User: The target is a peptidase A2 domain-containing protein from Bacillota, and the starting design is a 63-residue minibinder.

Target: MNIHMEDGLPIVSVSLGYKGRILILNNVLLDTGCSNTIFDTDEVEEVGLIIDRKNGRPTRMYGVGGESELCFEQTIRDLEIDNFLLDSFQLQLGITKETYGFNGILGIDFMIKSGLVIDLKEKTAYRK

Starting design: GSERYAYEIDGNVVLVVIDDDGEVSVYQKPKEDAPDPDPNMDPEELIPNDPEIVEFFKRMFRR

Folding the sequences together gives this model.
């Protein structure tokens, strides 16, 4: 994937595959300081990634300095992120567009699972 | 029909009620007074939640 630097932050687009549908999600932050991946709930609704009110739960995501934001955590089966199949993944859904101006944040959890390599000089990210 | 969901947030048991018009109401009770989340809790025995939490559920459950 190509990285576009916006206001000094690494921004990517990712493909989301779910339930036989594909969505290209733009304006996603690559953030090694975020433990969990989160997508904006309104932006990913069309691919079928919807709040599971019964089985999901609210949780807090904490930033540097101790600030926190509420999001909704749930287990998603068979989600593909950039063609990497996640048979089971703890996904956060939230209001990242309104809160941070991003359609999502790719966190450490996805980076470890996918073996992602981020080359900030060449502005590319790829899987080994 | 109306829907009810119960969660735990910040040491409180939280009841979310969605009426037939889609209006979201959020109530809370300290966990020490209500040890497990129960969707059948009576809102009259609860207090309104923090505006941040009410707005979160209104934003997330408005579908």
């Amino acid at each position: 994937m190509n990285i576009h630097m916006e206001d000094g932050l690494p921004i990517v687009s990712v493909s989301l595959g779910y339930k036989g549908r594909i969505l290209i999600l733009n304006n996603v932050l690559l953030d090694t300081g975020c433990s969990n991946t989160i997508f904006d709930t309104d932006e990913v609704e069309e691919v079928g990634l919807i709040i599971d009110r019964k089985n999901g739960r609210p949780t807090r995501m904490y930033g540097v300095g101790g600030e926190s934001e509420l999001c909704f955590e749930q287990t998603i089966r068979d989600l593909e992120i950039d063609n990497f199949l996640l048979d089971s993944f703890q996904l956060q859904l939230g209001i990242t567009k309104e809160t941070y101006g991003f359609n999502g944040i790719l966190g450490i959890d996805f980076m470890i699972k996918s073996g992602l390599v981020i080359d900030l000089k060449e502005k590319t990210a790829y899987r080994k | 029909g109306s829907e009810r969901y119960a969660y735990e947030i910040d040491g409180n048991v939280v009841l979310v009620v969605i009426d037939d018009d889609g209006e979201v109401s959020v109530y809370q009770k300290p966990k020490e007074d209500a040890p497990d989340p129960d969707p059948n809790m009576d809102p009259e025995e609860l207090i309104p939640n923090d505006p941040e939490i009410v707005e979160f559920f209104k934003r997330m459950f408005r579908r």

How does the binder sit?

Reply: Every structure and binding effect here is a model's prediction, with no assay behind it. The binder's first strand and the following loop lay E3, Y5, Y7, I9 and D10 along the target's R53 to R60 stretch. Its helix sets F56, F57, M60 and F61 against a largely nonpolar surface that includes target I51, P58, L70, F72 and L93, while binder E52, R59 and R63 form salt bridges. This is the first template, the best design so far, on which a round's mutations are made.

User: Binder D10 forms a salt bridge with target R60, and I18 grazes target R53. Does D10W/I18W lose or gain affinity relative to the template?

Reply: It loses predicted affinity. W10 spreads over target P58, T59, R60 and L70, and W18 leans on target R53, but the salt bridges from binder D10 and E3 disappear. The added bulk probably fails to repay those charge pairs.

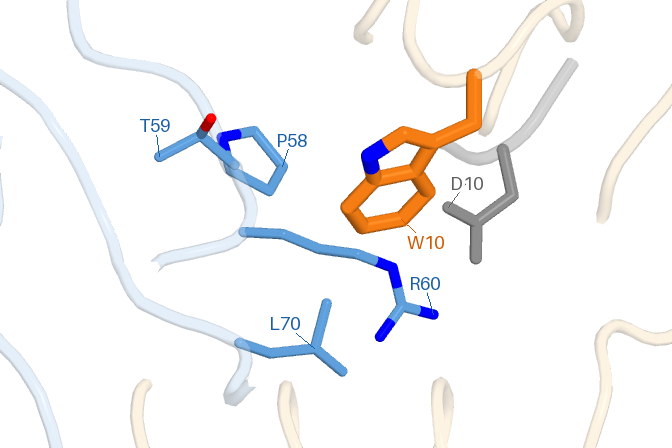
D10W beside target P58, T59, R60 and L70, with the old side chain gray, the new one orange and target residues blue. Dashes in these pictures mark polar contacts in a single prediction; the text counts only contacts that most of the models share.

User: Binder Y5 rests on target R53 and K54, while R63 engages target T41, D42 and E45. Does Y5K/R63A weaken or strengthen binding?

Reply: It weakens binding in the model. K5 hydrogen-bonds to the target's R53 backbone, but binder Y7 stops doing so, and A63 only brushes target R53. Losing R63's salt bridges and putting lysine beside basic residues may both hurt.

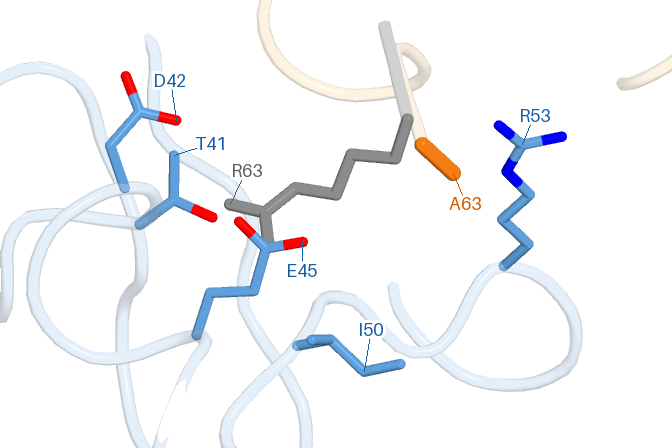
R63A with target T41, D42, E45 and R53.

User: Binder I9 touches target P58, M60 meets target T41, I51, L93 and G94, and F61 meets target I51, R53 and F72. So if I introduce I9L/M60K/F61R, does binding go down?

Reply: Yes, predicted binding drops. L9 adds target T59 and L70, K60 turns to target D42 and E45, and R61 finds no lasting partner. The new salt bridges seem a poor trade for nonpolar packing.

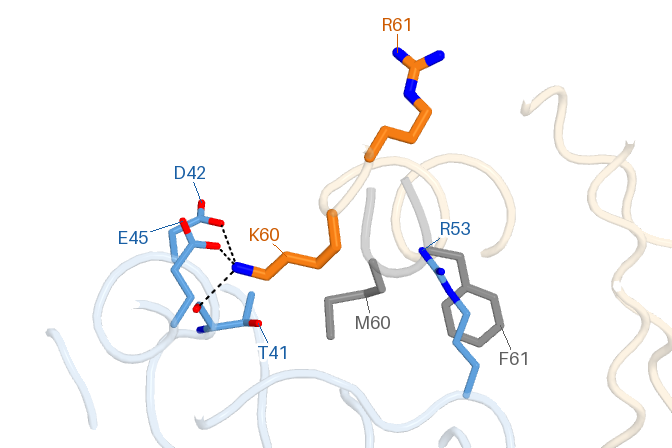
M60K/F61R near target T41, D42, E45 and R53, with the old binder laid onto the new pose.

User: What would you expect Y5E/D10Q to do to binding, given Y5's place on target R53 and K54 and D10's bridge to target R60?

Reply: Probably weaken it, by the prediction. Q10 hydrogen-bonds to target R60 and Y62 but has no charge to pair, and E5 keeps only target R53. Either the missing ring or the missing bridge could be responsible.

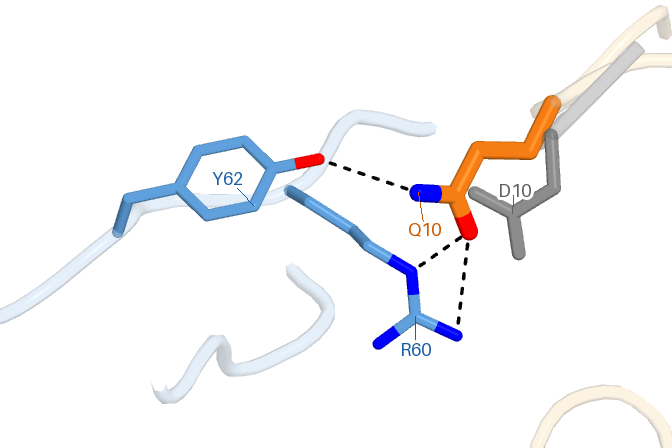
D10Q with target R60 and Y62.

User: Binder Y5 covers target R53 and K54, F56 covers target L70, C71 and F72, and F61 covers target I51, R53 and F72. Is Y5F/F56L/F61P an upgrade over the template?

Reply: No, it's a large predicted downgrade. The binder cannot be placed reliably, so its new contacts are unknown. Proline may distort the helix, which also loses two aromatic rings.

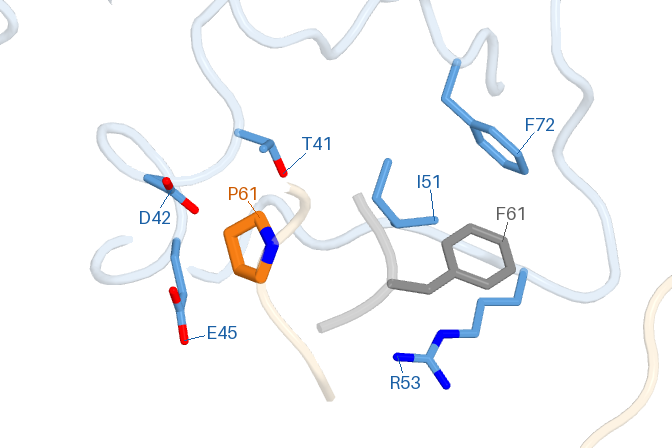
F61P laid onto the earlier design's pose, near target I51, R53 and F72.

User: Binder Y7 hydrogen-bonds to the target's R53 backbone and lies against its R57, P58 and F72. Binder F61 shares target R53 and F72. Does Y7F/F61H lose or gain affinity?

Reply: It loses a great deal of predicted affinity. F7, lacking the hydroxyl, gives up the hydrogen bond and target R57. H61 keeps the same neighbours but is more polar. Both changes plausibly contribute.

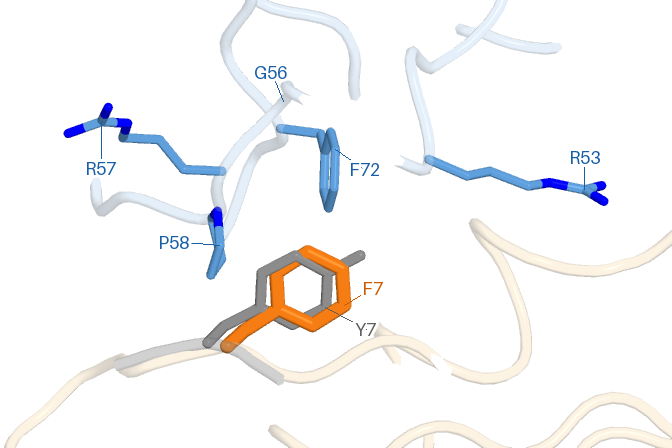
Y7F among target R53, G56, R57, P58 and F72.

User: Binder I9 touches only target P58, and P35 sits in a loop off the interface. If I introduce I9L/P35E, does binding go down?

Reply: No, predicted binding goes up, and this becomes the template. L9 spans target P58 and L70, although binder R63 lets go of target T41. Leucine's branching may fit better here, but E35 could help without touching the target.

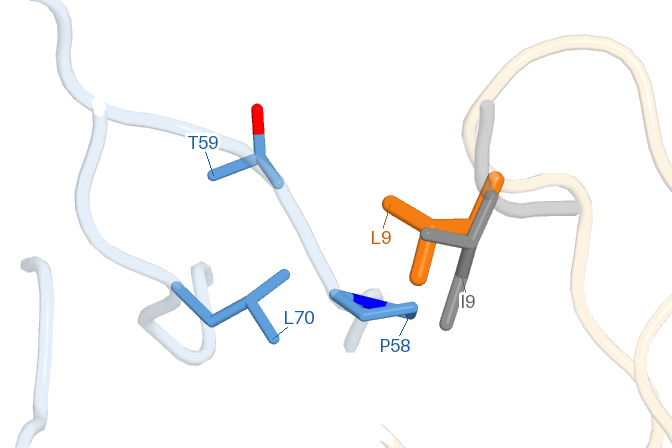
I9L beside target P58, T59 and L70.

User: Binder Y7 holds the target's R53 backbone, L9 spans target P58 and L70, and F61 meets target I51, R53 and F72. What would you expect from Y7L/L9I/F61T?

Reply: Much weaker predicted binding. No dependable pose emerges, but the likely cause is the removal of two rings that both lean on target F72, along with Y7's hydrogen bond.

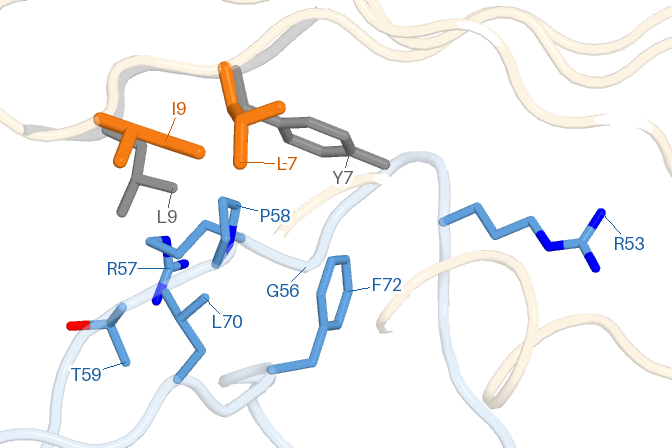
Y7L/L9I laid onto the earlier design's pose, near target R53, P58, L70 and F72.

User: Binder M60 nestles among target T41, I51 and L93 to I95, F61 lies on target I51, R53 and F72, and R63 pairs with target E45. Is M60L/F61Q/R63Q an upgrade?

Reply: No, it's a computed downgrade. Of its old neighbours, L60 keeps only target I51. Its backbone and Q61 hydrogen-bond to target R53, while Q63 hardly reaches target E45. Those bonds apparently cannot replace the lost packing and charge pairing.

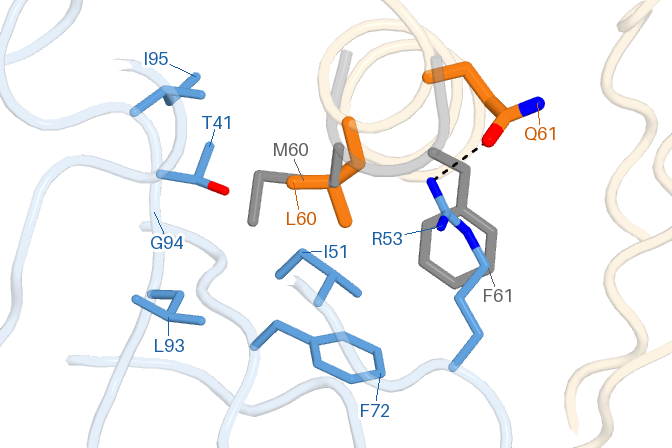
M60L/F61Q with target T41, I51, R53, F72 and L93 to I95.

User: Binder L9 and F56 share target L70, and R59 touches target I95 and pairs with its E98. Does L9M/F56M/R59I lose or gain affinity?

Reply: It loses affinity in the model. M9 retains only target P58, M56 meets target L70 and I95, and I59 keeps target I95 without the salt bridge. Binder M60 also slips off target T41 and L93, suggesting a less snug helix.

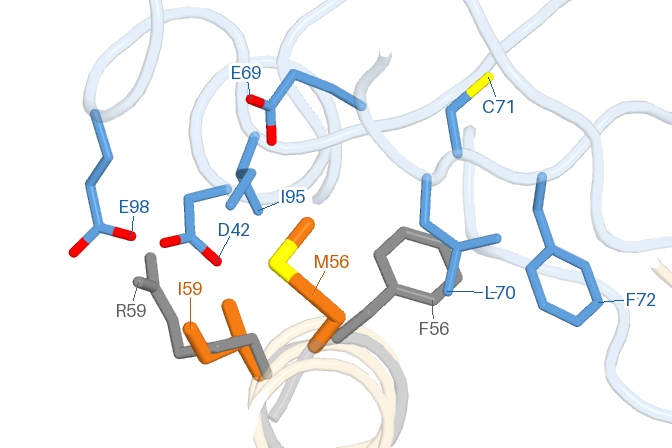
F56M/R59I near target L70, C71, F72, I95 and E98.

User: Binder F57 rests on target P58, while E35 and N49 have no stable target partners. Does E35S/N49D/F57L weaken or strengthen binding?

Reply: Neither; predicted binding is steady, so the template stays. L57 reaches target P58 and F72, and both loop positions remain free. A ring seems dispensable at position 57.

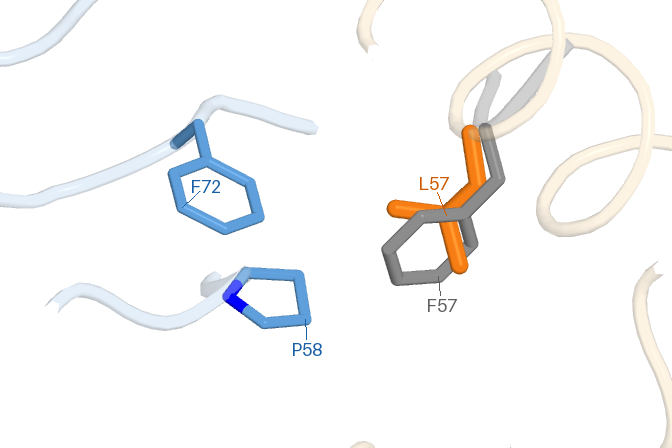
F57L with target P58 and F72.

User: Binder Y5 lies on target R53 and K54, Q28 is off the interface, and I53 skims target R60 and L70. If I introduce Y5F/Q28R/I53V, does binding go down?

Reply: No, modelled binding goes up, and all three mutations enter the template. F5 keeps the same partners, R28 makes no lasting target contact, and V53 settles against target L70. The smaller valine may seat the helix better, though this round doesn't isolate it.

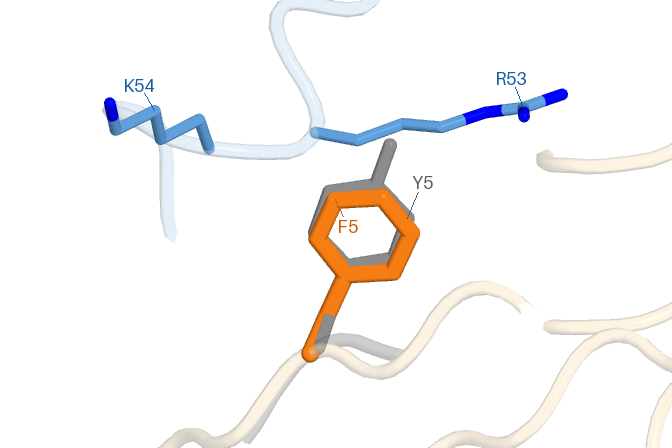
Y5F beside target R53 and K54.

User: Binder F5 meets target R53 and K54, and M60 meets target T41, I51, L93 and G94. I47 is a loop residue off the interface. What would you expect F5Y/I47E/M60Q to do?

Reply: Probably weaken binding sharply, according to the model, which finds no trustworthy pose. Glutamine may be too polar for methionine's site, and E47 might disturb the binder's own fold.

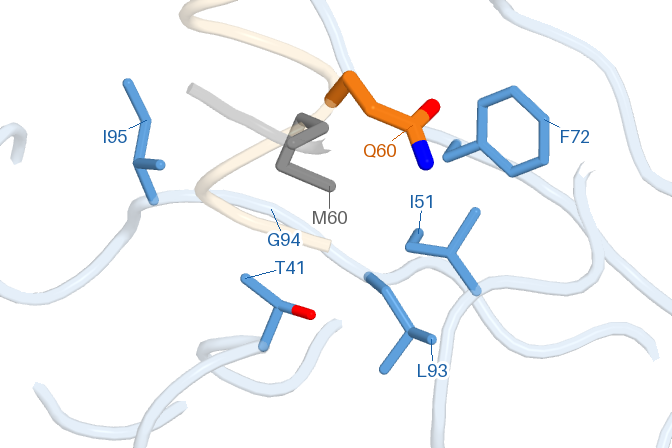
M60Q laid onto the earlier design's pose, near target T41, I51, L93 and G94.

User: Binder I18 just brushes target R53, and loop residues E32 and P48 stay clear. Is I18V/E32A/P48V an upgrade?

Reply: No, it's a predicted sideways move and isn't kept. V18 still brushes target R53, and A32 and V48 remain clear. Binder E3 loses its bridge to target R53, which suggests that pair matters little.

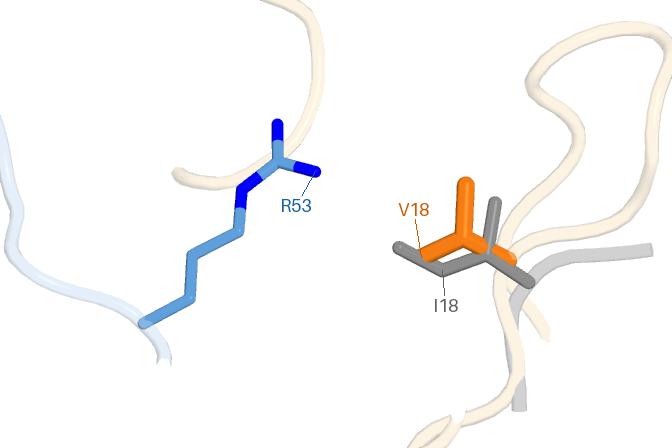
I18V with target R53.

User: Binder L9 sits on target P58 and L70, and M60 on target T41, I51, L93 and G94. Does L9H/M60H lose or gain affinity?

Reply: It loses heavily in predicted affinity. H9 adds target T59. H60 gains a backbone hydrogen bond to target R53 but leaves target L93 and G94, and binder F61 loses target I51. Polar rings probably suit one or both greasy sites poorly.

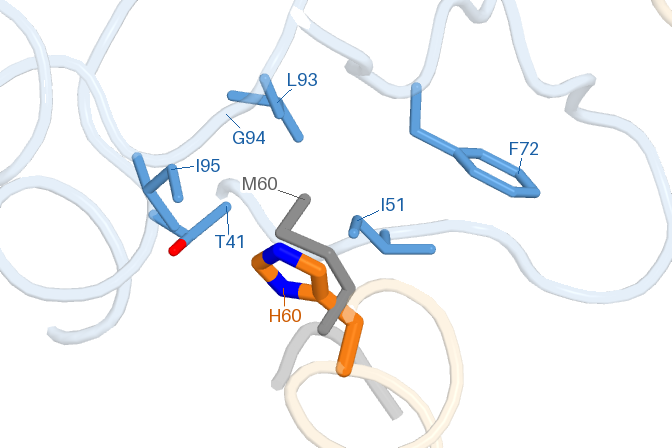
M60H among target T41, I51, F72 and L93 to I95.

User: Binder F5 leans on target R53 and K54, and L46 has no regular target contact. Does F5Y/L46M weaken or strengthen binding?

Reply: Neither; computed binding holds, and the template is unchanged. Y5 has the same partners, and M46 stays off the target. Either ring seems to serve, so the earlier gain may owe more to Q28R or I53V.

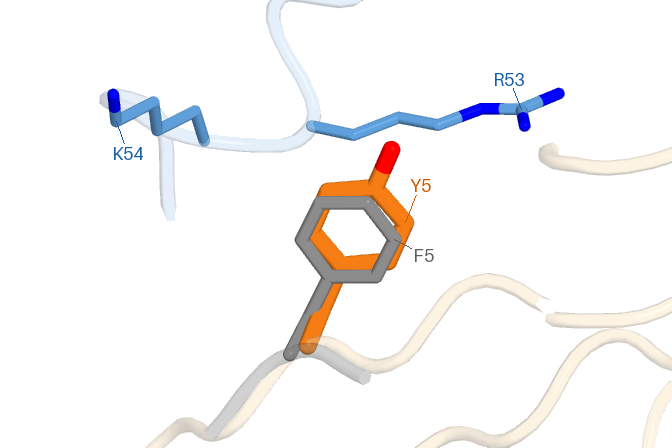
F5Y beside target R53 and K54.

User: Binder E52 pairs with target R60 and touches its L70, while F61 covers target I51, R53 and F72. If I introduce E52D/F61L, does binding go down?

Reply: Yes, it drops in the prediction. The shorter D52 scarcely reaches either partner, and L61 holds target R53 but loses target I51 and F72. Keeping charge and hydrophobicity seems insufficient without the reach.

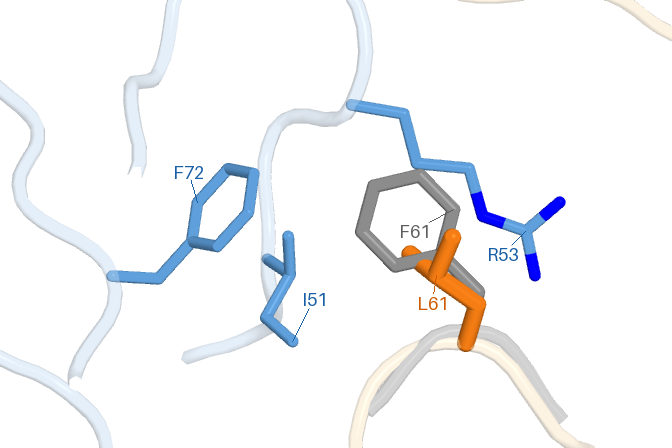
F61L with target I51, R53 and F72.

User: Which design comes out best?

Reply: The one carrying Y5F/I9L/Q28R/P35E/I53V. It is predicted to bind far better than the start, with a confidently modelled interface.

Final design: GSERFAYELDGNVVLVVIDDDGEVSVYRKPKEDAEDPDPNMDPEELIPNDPEVVEFFKRMFRR

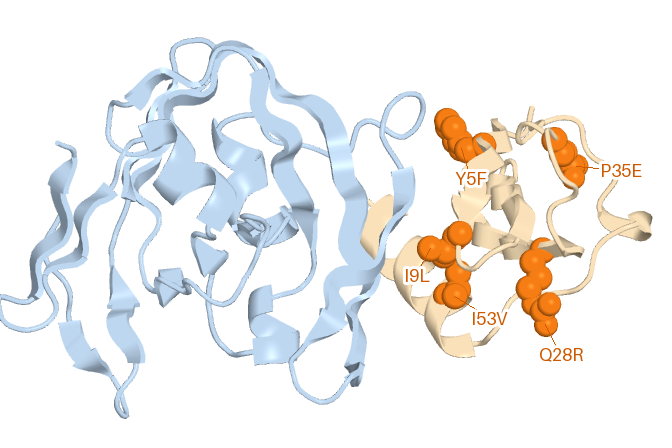
The final complex, with the target pale blue, the binder pale orange and side chains that differ from the start as orange spheres.

User: What does this target want from a binder?

Reply: The predictions favor a nonpolar core edged by charge pairs, though mutations come in groups, so individual roles are inferred. The core is binder Y7, whose hydroxyl can reach the target's R53 backbone, F56 on target L70 to F72, M60 extending to target L93 and G94, and F61 across target I51 and F72.

Around it, they favor binder L9 and V53 against target L70, either phenylalanine or tyrosine at position 5, and phenylalanine or leucine at 57. At the edge, they favor acidic D10 and E52 facing target R60, and basic R59 and R63 facing target D42, E98 and E45.

They argue against polar or charged replacements at binder positions 60 and 61, smaller side chains in place of the core rings, proline in the helix, and trading the salt bridges to target R60 for bulk or neutral hydrogen bonds.